# A nanobody against a putative ferredoxin from Cytobacillus

Target sequence: MKYSVCKAEDLQIGQMKAFTVERKSIVVVRSQEGELYALRNVCPHKGPALSEGSLDGTCTANEPGEYNLEKVGEVIKCPWHNWEFDIKTGCSIFDPENVRVKTFDVIEEEGTVFVQV

Starting nanobody, numbered sequentially like the target: QVQLVESGGGLVQAGGSLRLSCAVSGRTSRISAIGWFRQAPGKEREFVAGIRWYGGRTYVADSAKGRFTISRDNAKNSVYLQMDSLKPEDTALYYCAASTYYRNGRVPYEEYYSYWGQGTQVTVSS

This is the structural model for those sequences.
């Protein structure tokens, strides 16, 4: 089932917004490339809303003392304990095999954003 | 209620360059992507390059990679196809088209493009 959540123009690059769809809280994110992603708006660690966190990148290091910022605008950080999730896959950055947030397909049609539940 | 007008076609020698323009007007808030398609005589119309309306992510067909670049000027609501290293095989009628449907990670198939320009002829002599 496809549900209308907002106008495409109302969700700007780097923004995320929460919507209630079929009694589920869903966060919709527009990435730096303009793509739309949707995730369940509940952090699996203790349950805060992911939409109340931040949309950032993640740090990596190839050598000791080196820090690189990657995935800019593609990582949601949980507000309580800074758990990091890839917006495209829903997977935890640090434990992708065991920790995941459910994702949903997003469609743009005639200037309206829809989420498939 | 979206109108598309192509320009910039013409005759050019092999190895040369052309820049096609697509002026986009009307209810542009309905647009999800702009694409360039081409049709050579006796062949089916094929995708050349596309650009997301929001954010500007681009897609280029394998036959044009490294030679063609698509871009958008938001101030003018214009989309451009820069064509370099042109070959006789690039000779075709080039169309600008607008899609109102989009899913992440997919270039819309031709059937999802609802608005089409009249085309501009590109002829590449050997």
């Amino acid at each position: 089932m496809k549900y209308s959540v907002c106008k495409a123009e109302d969700l700007q690059i780097g923004q995320m917004k929460a919507f209630t769809v079929e009694r589920k809280s869903i966060v919709v994110v527009r990435s730096q490339e303009g793509e739309l992603y949707a995730l369940r708006n509940v952090c699996p660690h203790k349950g805060p809303a992911l939409s109340e966190g931040s949309l950032d990148g993640t740090c990596t290091a190839n050598e000791p003392g080196e820090y690189n910022l990657e995935k800019v605008g593609e990582v949601i950080k949980c507000p309580w304990h800074n758990w990091e999730f890839d917006i495209k896959t829903g997977c935890s950055i640090f434990d992708p095999e065991n920790v995941r947030v459910k994702t949903f397909d997003v469609i743009e049609e005639e200037g309206t954003v829809f989420v498939q539940v | 209620q979206v109108q598309l007008v192509e320009s910039g076609g013409g005759l050019v020698q092999a190895g040369g360059s052309l820049r096609l323009s697509c002026a986009v007007s009307g209810r542009t808030s309905r647009i999800s992507a702009i694409g360039w398609f081409r049709q050579a005589p006796g062949k089916e119309r094929e995708f050349v390059a596309g650009i997301r309306w929001y954010g500007g992510r681009t897609y280029v067909a394998d036959s044009a990679k490294g030679r063609f670049t698509i871009s958008r000027d938001n101030a003018k609501n214009s989309v451009y196809l820069q064509m370099d290293s042109l070959k006789p095989e690039d000779t075709a009628l080039y169309y600008c088209a607008a899609s109102t449907y989009y899913r992440n990670g997919r270039v819309p198939y031709e059937e999802y493009y609802s608005y089409w320009g009249q085309g501009t002829q590109v002829t590449v002599s050997s």

All structures and effects on binding described here were computational predictions, not measurements.

## Tyrosine in place of Arg52, tryptophan in place of Asn104

This variant was predicted to impair binding severely relative to the starting design, the first reference. In CDR2, Arg52 had formed salt bridges with the target's Glu35 and Glu108, while Asn104 in CDR3 had hydrogen-bonded to the target's Leu36 backbone. The variant could not be placed reliably; lost charge pairing or aromatic bulk may have been responsible.

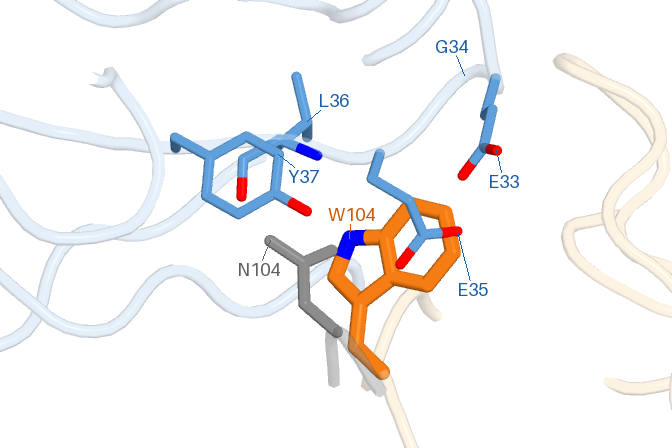
Tryptophan in place of Asn104, overlaid on the reference pose near target Glu35 and Leu36, with the old side chain gray, the new one orange and target residues blue. The close-ups each come from a single predicted structure, whose polar contacts are dashed; the text follows the consensus of the predictions, so the two can differ.

## Threonine in place of Arg30, glutamate in place of Tyr112

Together these changes were computed to be favorable, and the variant became the reference. In CDR1, Thr30 still packed against the target's Glu110 but gave up the arginine's salt bridge, which was apparently dispensable. Position 112 in CDR3 made no lasting contact before or after, so the contacts did not explain the gain.

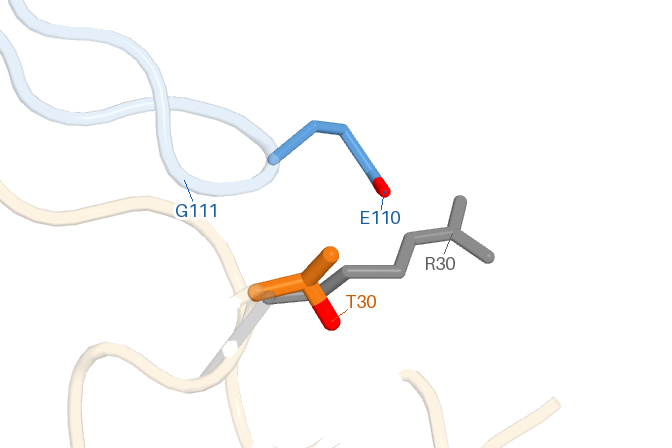
Threonine in place of the binder's Arg30, beside target Glu110 and Gly111.

## Aspartate in place of Tyr101, glutamate in place of Tyr102

The pair was computed to be strongly unfavorable. Both tyrosines lay in CDR3, with Tyr101 against the target's Ile107 and Glu109, and Tyr102 hydrogen-bonded to its Glu35 and, backbone to backbone, its Glu108. No dependable complex emerged, plausibly because the new carboxylates faced an already acidic surface.

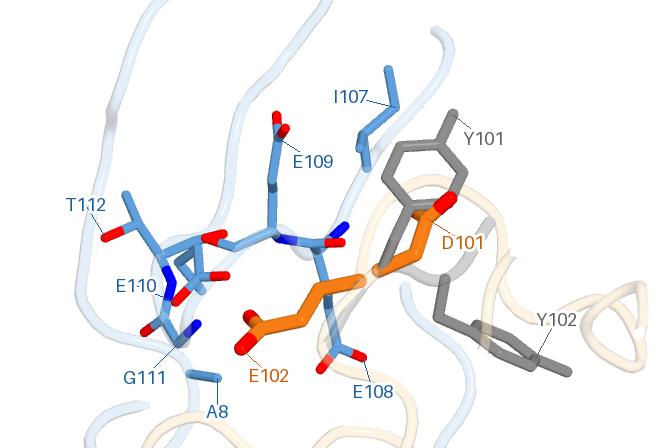
Aspartate and glutamate in place of Tyr101 and Tyr102, overlaid on the reference pose along target Ile107 to Glu110.

## Serine in place of Thr30, arginine in place of Tyr101

These changes were predicted to impair binding. Ser30 kept the contact with the target's Glu110, which also gained a salt bridge from the binder's Arg27. Arg101 still lay against the target's Glu109 but no longer covered Ile107, suggesting that positive charge was a poor substitute for the ring's hydrophobic face.

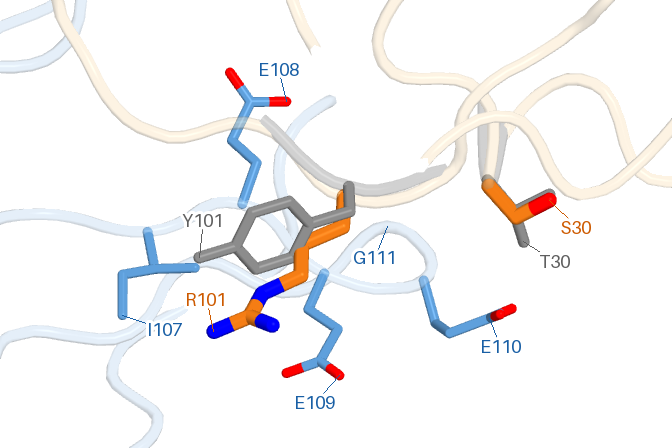
Serine and arginine in place of Thr30 and Tyr101, near target Ile107, Glu109 and Glu110.

## Aspartate in place of Thr30, isoleucine in place of Arg52

Predicted binding was essentially unchanged, and the reference stayed. Asp30 still touched the target's Glu110, though the binder's Thr100 lost a hydrogen bond to it. Ile52 traded the arginine's salt bridges for packing on the target's Gly34 and Glu35. The binder's Arg57 and Tyr59 picked up polar contacts with Glu35, perhaps compensating.

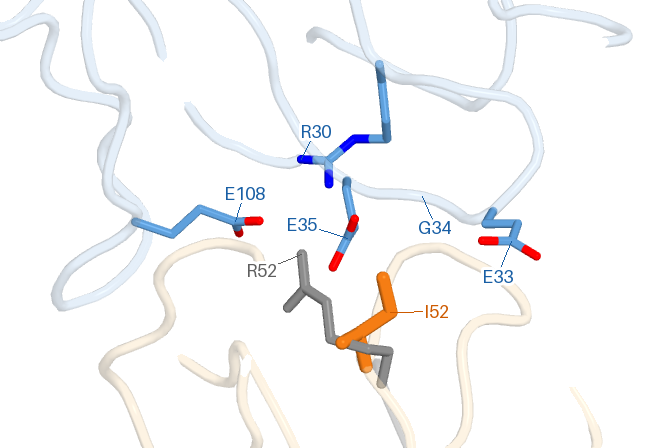
Isoleucine in place of Arg52, among target Gly34, Glu35 and Glu108.

## Serine in place of Thr30, proline in place of Thr100

This combination was computed to be about neutral and was not kept. Ser30 and, in CDR3, Pro100 both packed against the target's Glu110. Proline lost the threonine's side-chain hydrogen bond but preserved the backbone one. Elsewhere, the binder's Ser32 engaged the target's Glu108 while Tyr101 slipped off the target's Ile107, so gains and losses may have cancelled.

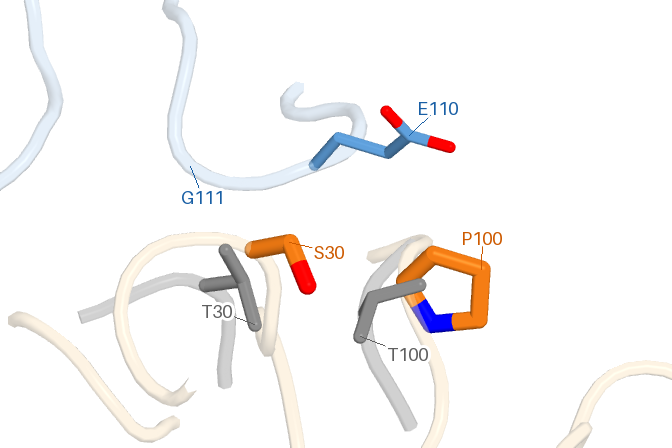
Serine and proline in place of Thr30 and Thr100, beside target Glu110 and Gly111.

## Glycine in place of Arg52, leucine in place of Arg103

A large impairment of binding was predicted. Gly52 made no persistent contact, and Leu103 in CDR3 only grazed the target's Ile107, on which the arginine had packed. The binder's Arg57 again reached the target's Glu35. Since isoleucine had been tolerated at 52, an empty space there or the change at 103 seemed likelier causes than the lost charge at 52.

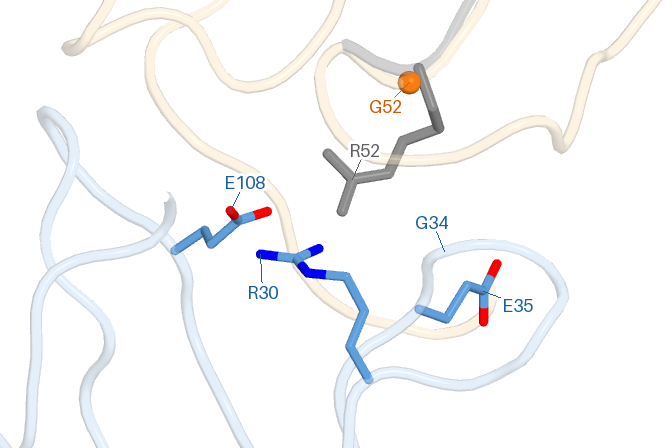
Glycine in place of Arg52, near target Gly34, Glu35 and Glu108.

## Glutamine in place of Arg57, proline in place of Tyr101

This variant was computed to be highly unfavorable. Glutamine removed the charge with which Arg57, in CDR2, had paired with the target's Glu33. Proline removed the ring covering the target's Ile107 and Glu109 and would have constrained the CDR3 backbone. With no credible pose, the two effects could not be separated.

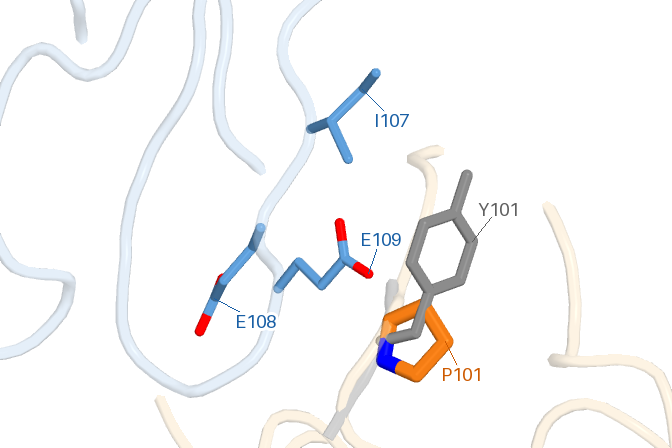
Proline in place of Tyr101, near target Ile107, Glu108 and Glu109.

## Valine in place of Tyr102, glycine in place of Pro108

These CDR3 changes were predicted to improve binding and were carried forward in a new reference. Val102 gave up the tyrosine's contacts with the target's Glu35 but kept the backbone hydrogen bond to its Glu108. The binder's position 108 had no steady contact either way.

Around them, Ser32 hydrogen-bonded to the target's Glu108, Tyr54 bonded through its backbone to the target's Arg30, and Arg52 no longer lay close to that like charge. A smaller side chain, a more flexible loop, or both may have let the binder settle better.

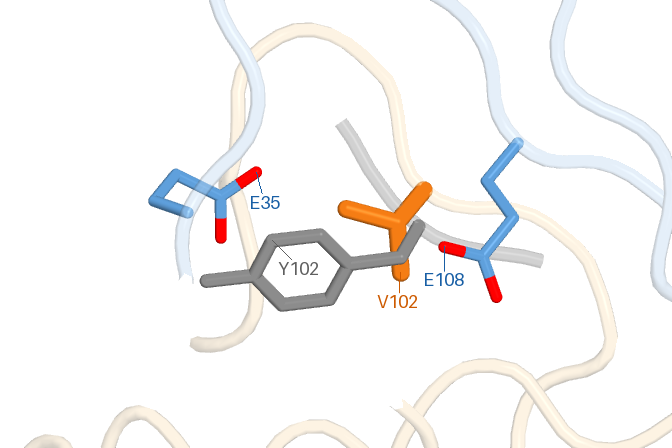
Valine in place of Tyr102, near target Glu35 and Glu108.

## Glycine in place of Tyr59, glutamine in place of Arg103

Binding was predicted to be greatly impaired. In the reference, Tyr59 of CDR2 hydrogen-bonded to the target's Glu35, while Arg103 packed on the target's Ile107 and formed a salt bridge with its Asp105. The variant had no reliable pose, perhaps because glycine could not supply the hydrogen bond, nor glutamine the charge.

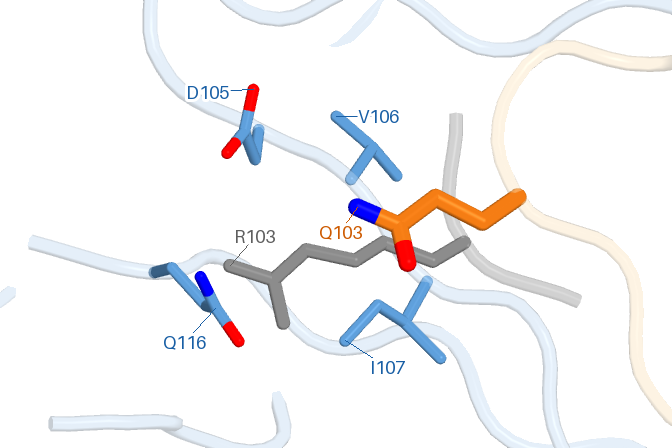
Glutamine in place of Arg103, near target Asp105 and Ile107.

## Phenylalanine in place of Tyr54, tyrosine in place of Gly55

This CDR2 pair was computed to be unfavorable. Tyr55 packed on the target's Ile13, Arg30 and Gly34, which glycine had only brushed. Phe54, however, lost the tyrosine's contacts with the target's Ala8, Glu9 and Arg30, and the binder's Ser32 left the target's Glu108. The added ring may have displaced the loop, or the missing hydroxyl may have mattered.

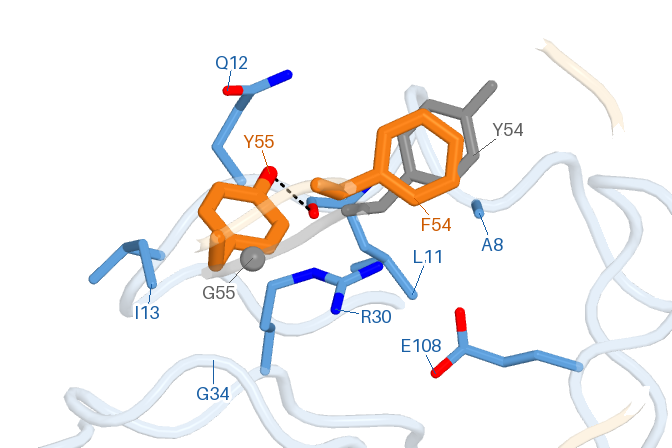
Phenylalanine and tyrosine in place of Tyr54 and Gly55, near target Ala8, Ile13, Arg30 and Gly34.

## Leucine in place of Gly55, phenylalanine in place of Tyr59

The changes were predicted to impair binding sharply. Leu55 packed on the target's Arg30 and Gly34, while Phe59, lacking a hydroxyl, made only glancing contact with its Glu35. The binder's Ser32 and Tyr54 also lost their hydrogen bonds. Again, bulk at 55 coincided with lost contacts elsewhere, hinting at little spare room.

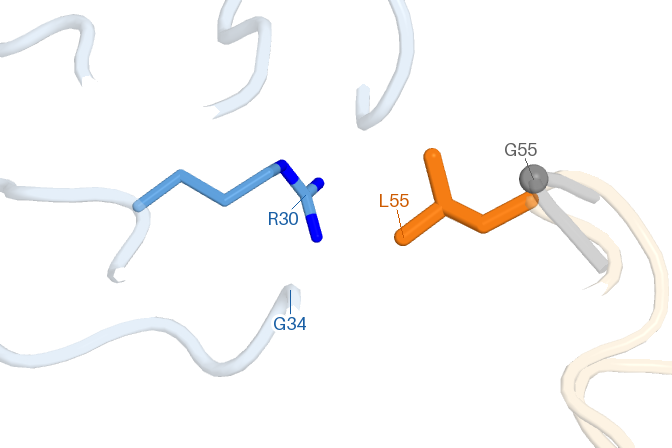
Leucine in place of Gly55 beside target Arg30 and Gly34, with the reference binder overlaid on the new pose.

## Leucine in place of Ser32, arginine in place of Tyr59

The computed effect was strongly unfavorable. Ser32 in CDR1 had fitted against the target's Glu108 and hydrogen-bonded to it, which a larger, nonpolar leucine side chain could not reproduce. Arg59 might in principle have replaced the tyrosine's bond to the target's Glu35, but no convincing complex was obtained.

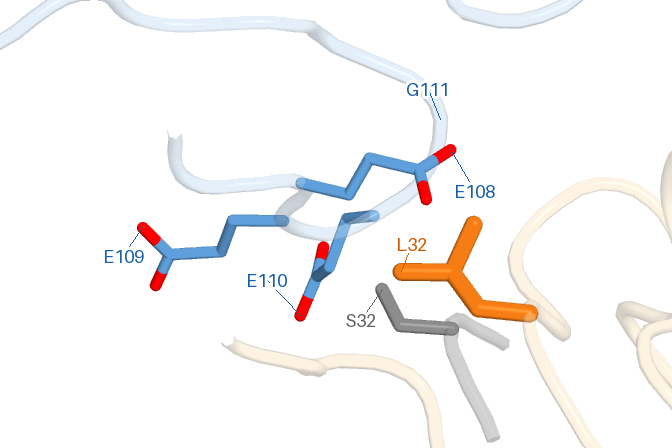
Leucine in place of Ser32, near target Glu108 to Gly111.

## Isoleucine in place of Tyr54, asparagine in place of Thr100

Here too, binding was predicted to be severely impaired. Asn100 kept the threonine's contacts with the target's Glu110 and added a hydrogen bond. Ile54 touched the target's Ala8 and Arg30 but lost the Glu9 contact and the backbone bond to Arg30. The binder's Ser32 disengaged and Arg52 again neared the target's Arg30, suggesting a less favorable seating.

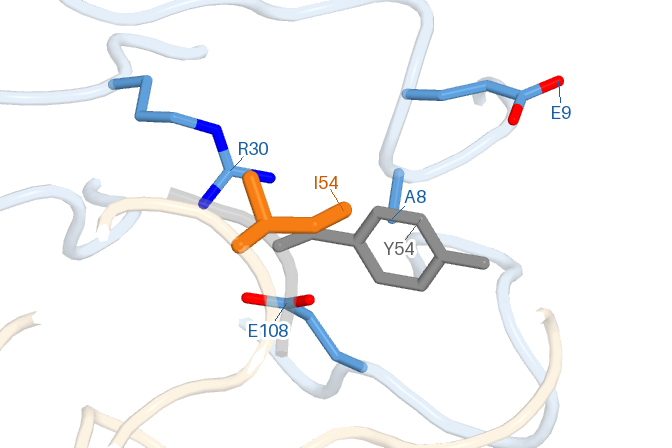
Isoleucine in place of Tyr54, near target Ala8, Glu9 and Arg30.

## Leucine in place of Tyr54, tryptophan in place of Tyr59

This variant was computed to be very unfavorable, and its placement was uncertain. Leucine removed the ring that had rested on the target's Ala8 and Glu9, and tryptophan removed the hydroxyl directed at its Glu35. Hydrophobic bulk apparently could not stand in for both tyrosines.

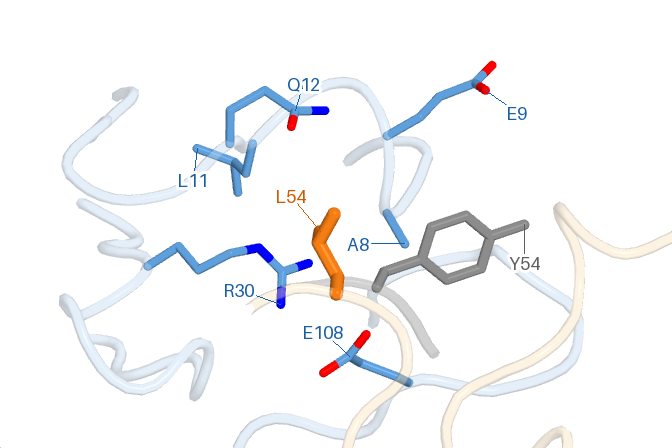
Leucine in place of Tyr54, near target Ala8, Glu9 and Arg30.

## Arginine in place of Ser32, serine in place of Thr100

A major impairment of binding was predicted, and no trustworthy pose was found. Thr100 had packed and backbone-bonded against the target's Glu110, a role even proline had filled. Suspicion therefore fell more on Arg32, which complemented the charge of the target's Glu108 but, like leucine, may have been too large for the serine's niche.

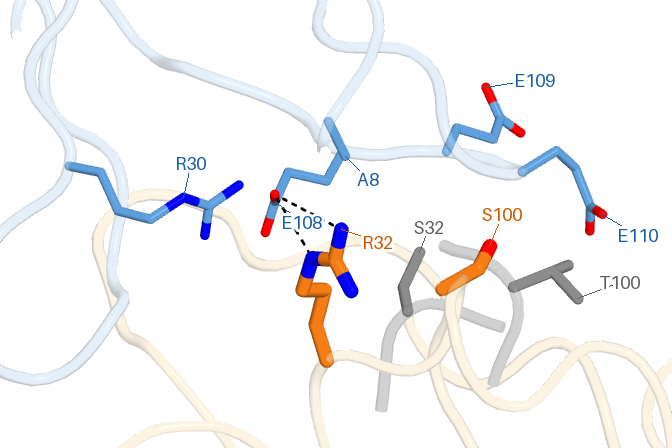
Arginine and serine in place of Ser32 and Thr100, near target Glu108 and Glu110.

## Serine in place of Thr30, tyrosine in place of Val102

This partial reversion was computed to be unfavorable. Ser30 still touched the target's Glu110, and Tyr102 regained its contacts with the target's Glu35. However, the binder's Ser32, Arg57 and Arg103 each lost some packing, and Arg52 approached the target's Arg30. Because Ser30 had also appeared in a neutral variant, this suggested, without proving, that valine suited 102 better.

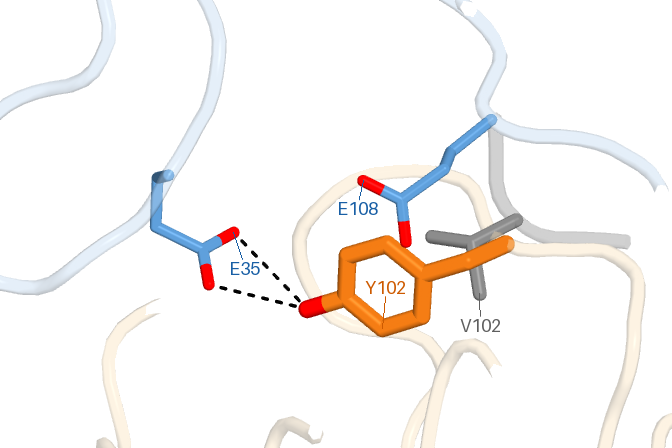
Tyrosine in place of Val102, near target Glu35 and Glu108.

## Arginine in place of Tyr54, serine in place of Arg57

These changes were predicted to impair binding greatly. Arg54 formed a salt bridge with the target's Glu108 but sat near the target's positively charged Arg30, and the binder's Ser32 lost its hold on Glu108. Ser57 exchanged a salt bridge with the target's Glu33 for a hydrogen bond to that residue's backbone. Repulsion and lost contacts probably outweighed the new ion pair.

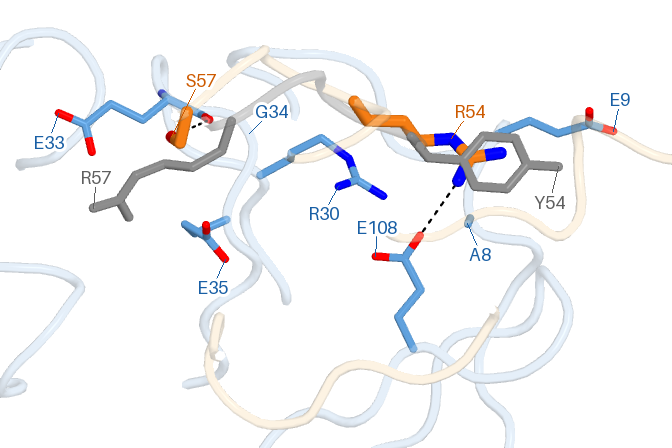
Arginine and serine in place of Tyr54 and Arg57, near target Arg30, Glu33 and Glu108.

## What the predictions favored against this target

The best design carried threonine in place of Arg30, valine in place of Tyr102, glycine in place of Pro108 and glutamate in place of Tyr112. It was predicted to bind far better than the starting nanobody, with moderate confidence in the modelled interface.

Final sequence: QVQLVESGGGLVQAGGSLRLSCAVSGRTSTISAIGWFRQAPGKEREFVAGIRWYGGRTYVADSAKGRFTISRDNAKNSVYLQMDSLKPEDTALYYCAASTYVRNGRVGYEEEYSYWGQGTQVTVSS

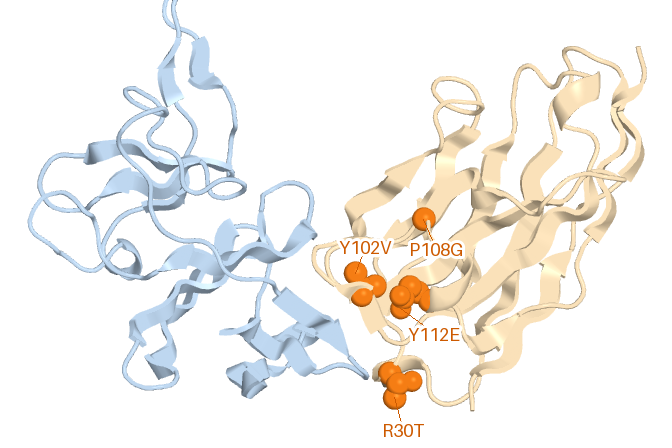
The final complex, with the target pale blue, the binder pale orange and side chains that differ from the start as orange spheres.

Because changes came in pairs, preferences at single positions remained inferences. The predictions favored CDR3 running along the target's Asp105 to Glu110, with backbone hydrogen bonds from binder positions 100, 102 and 104. They favored tyrosine at 101 over the target's Ile107, a compact valine at 102, and arginine at 103 facing the target's Asp105. Asn104, which also bonded to Asp105, was replaced only once.

In CDR2, they favored arginines at 52 and 57 against the target's Glu33, Glu35 and Glu108, although isoleucine was tolerated at 52. Tyrosine was preferred at 54, on the target's Ala8 and Glu9, and at 59, where it hydrogen-bonded to Glu35. In CDR1, a small serine suited 32 beside the target's Glu108, while 30 needed no positive charge.

The predictions argued against bulk at 32 or 55, acidic residues at 101 and 102, positive charge crowding the target's Arg30, and new contacts gained at the expense of the existing hydrogen bonds.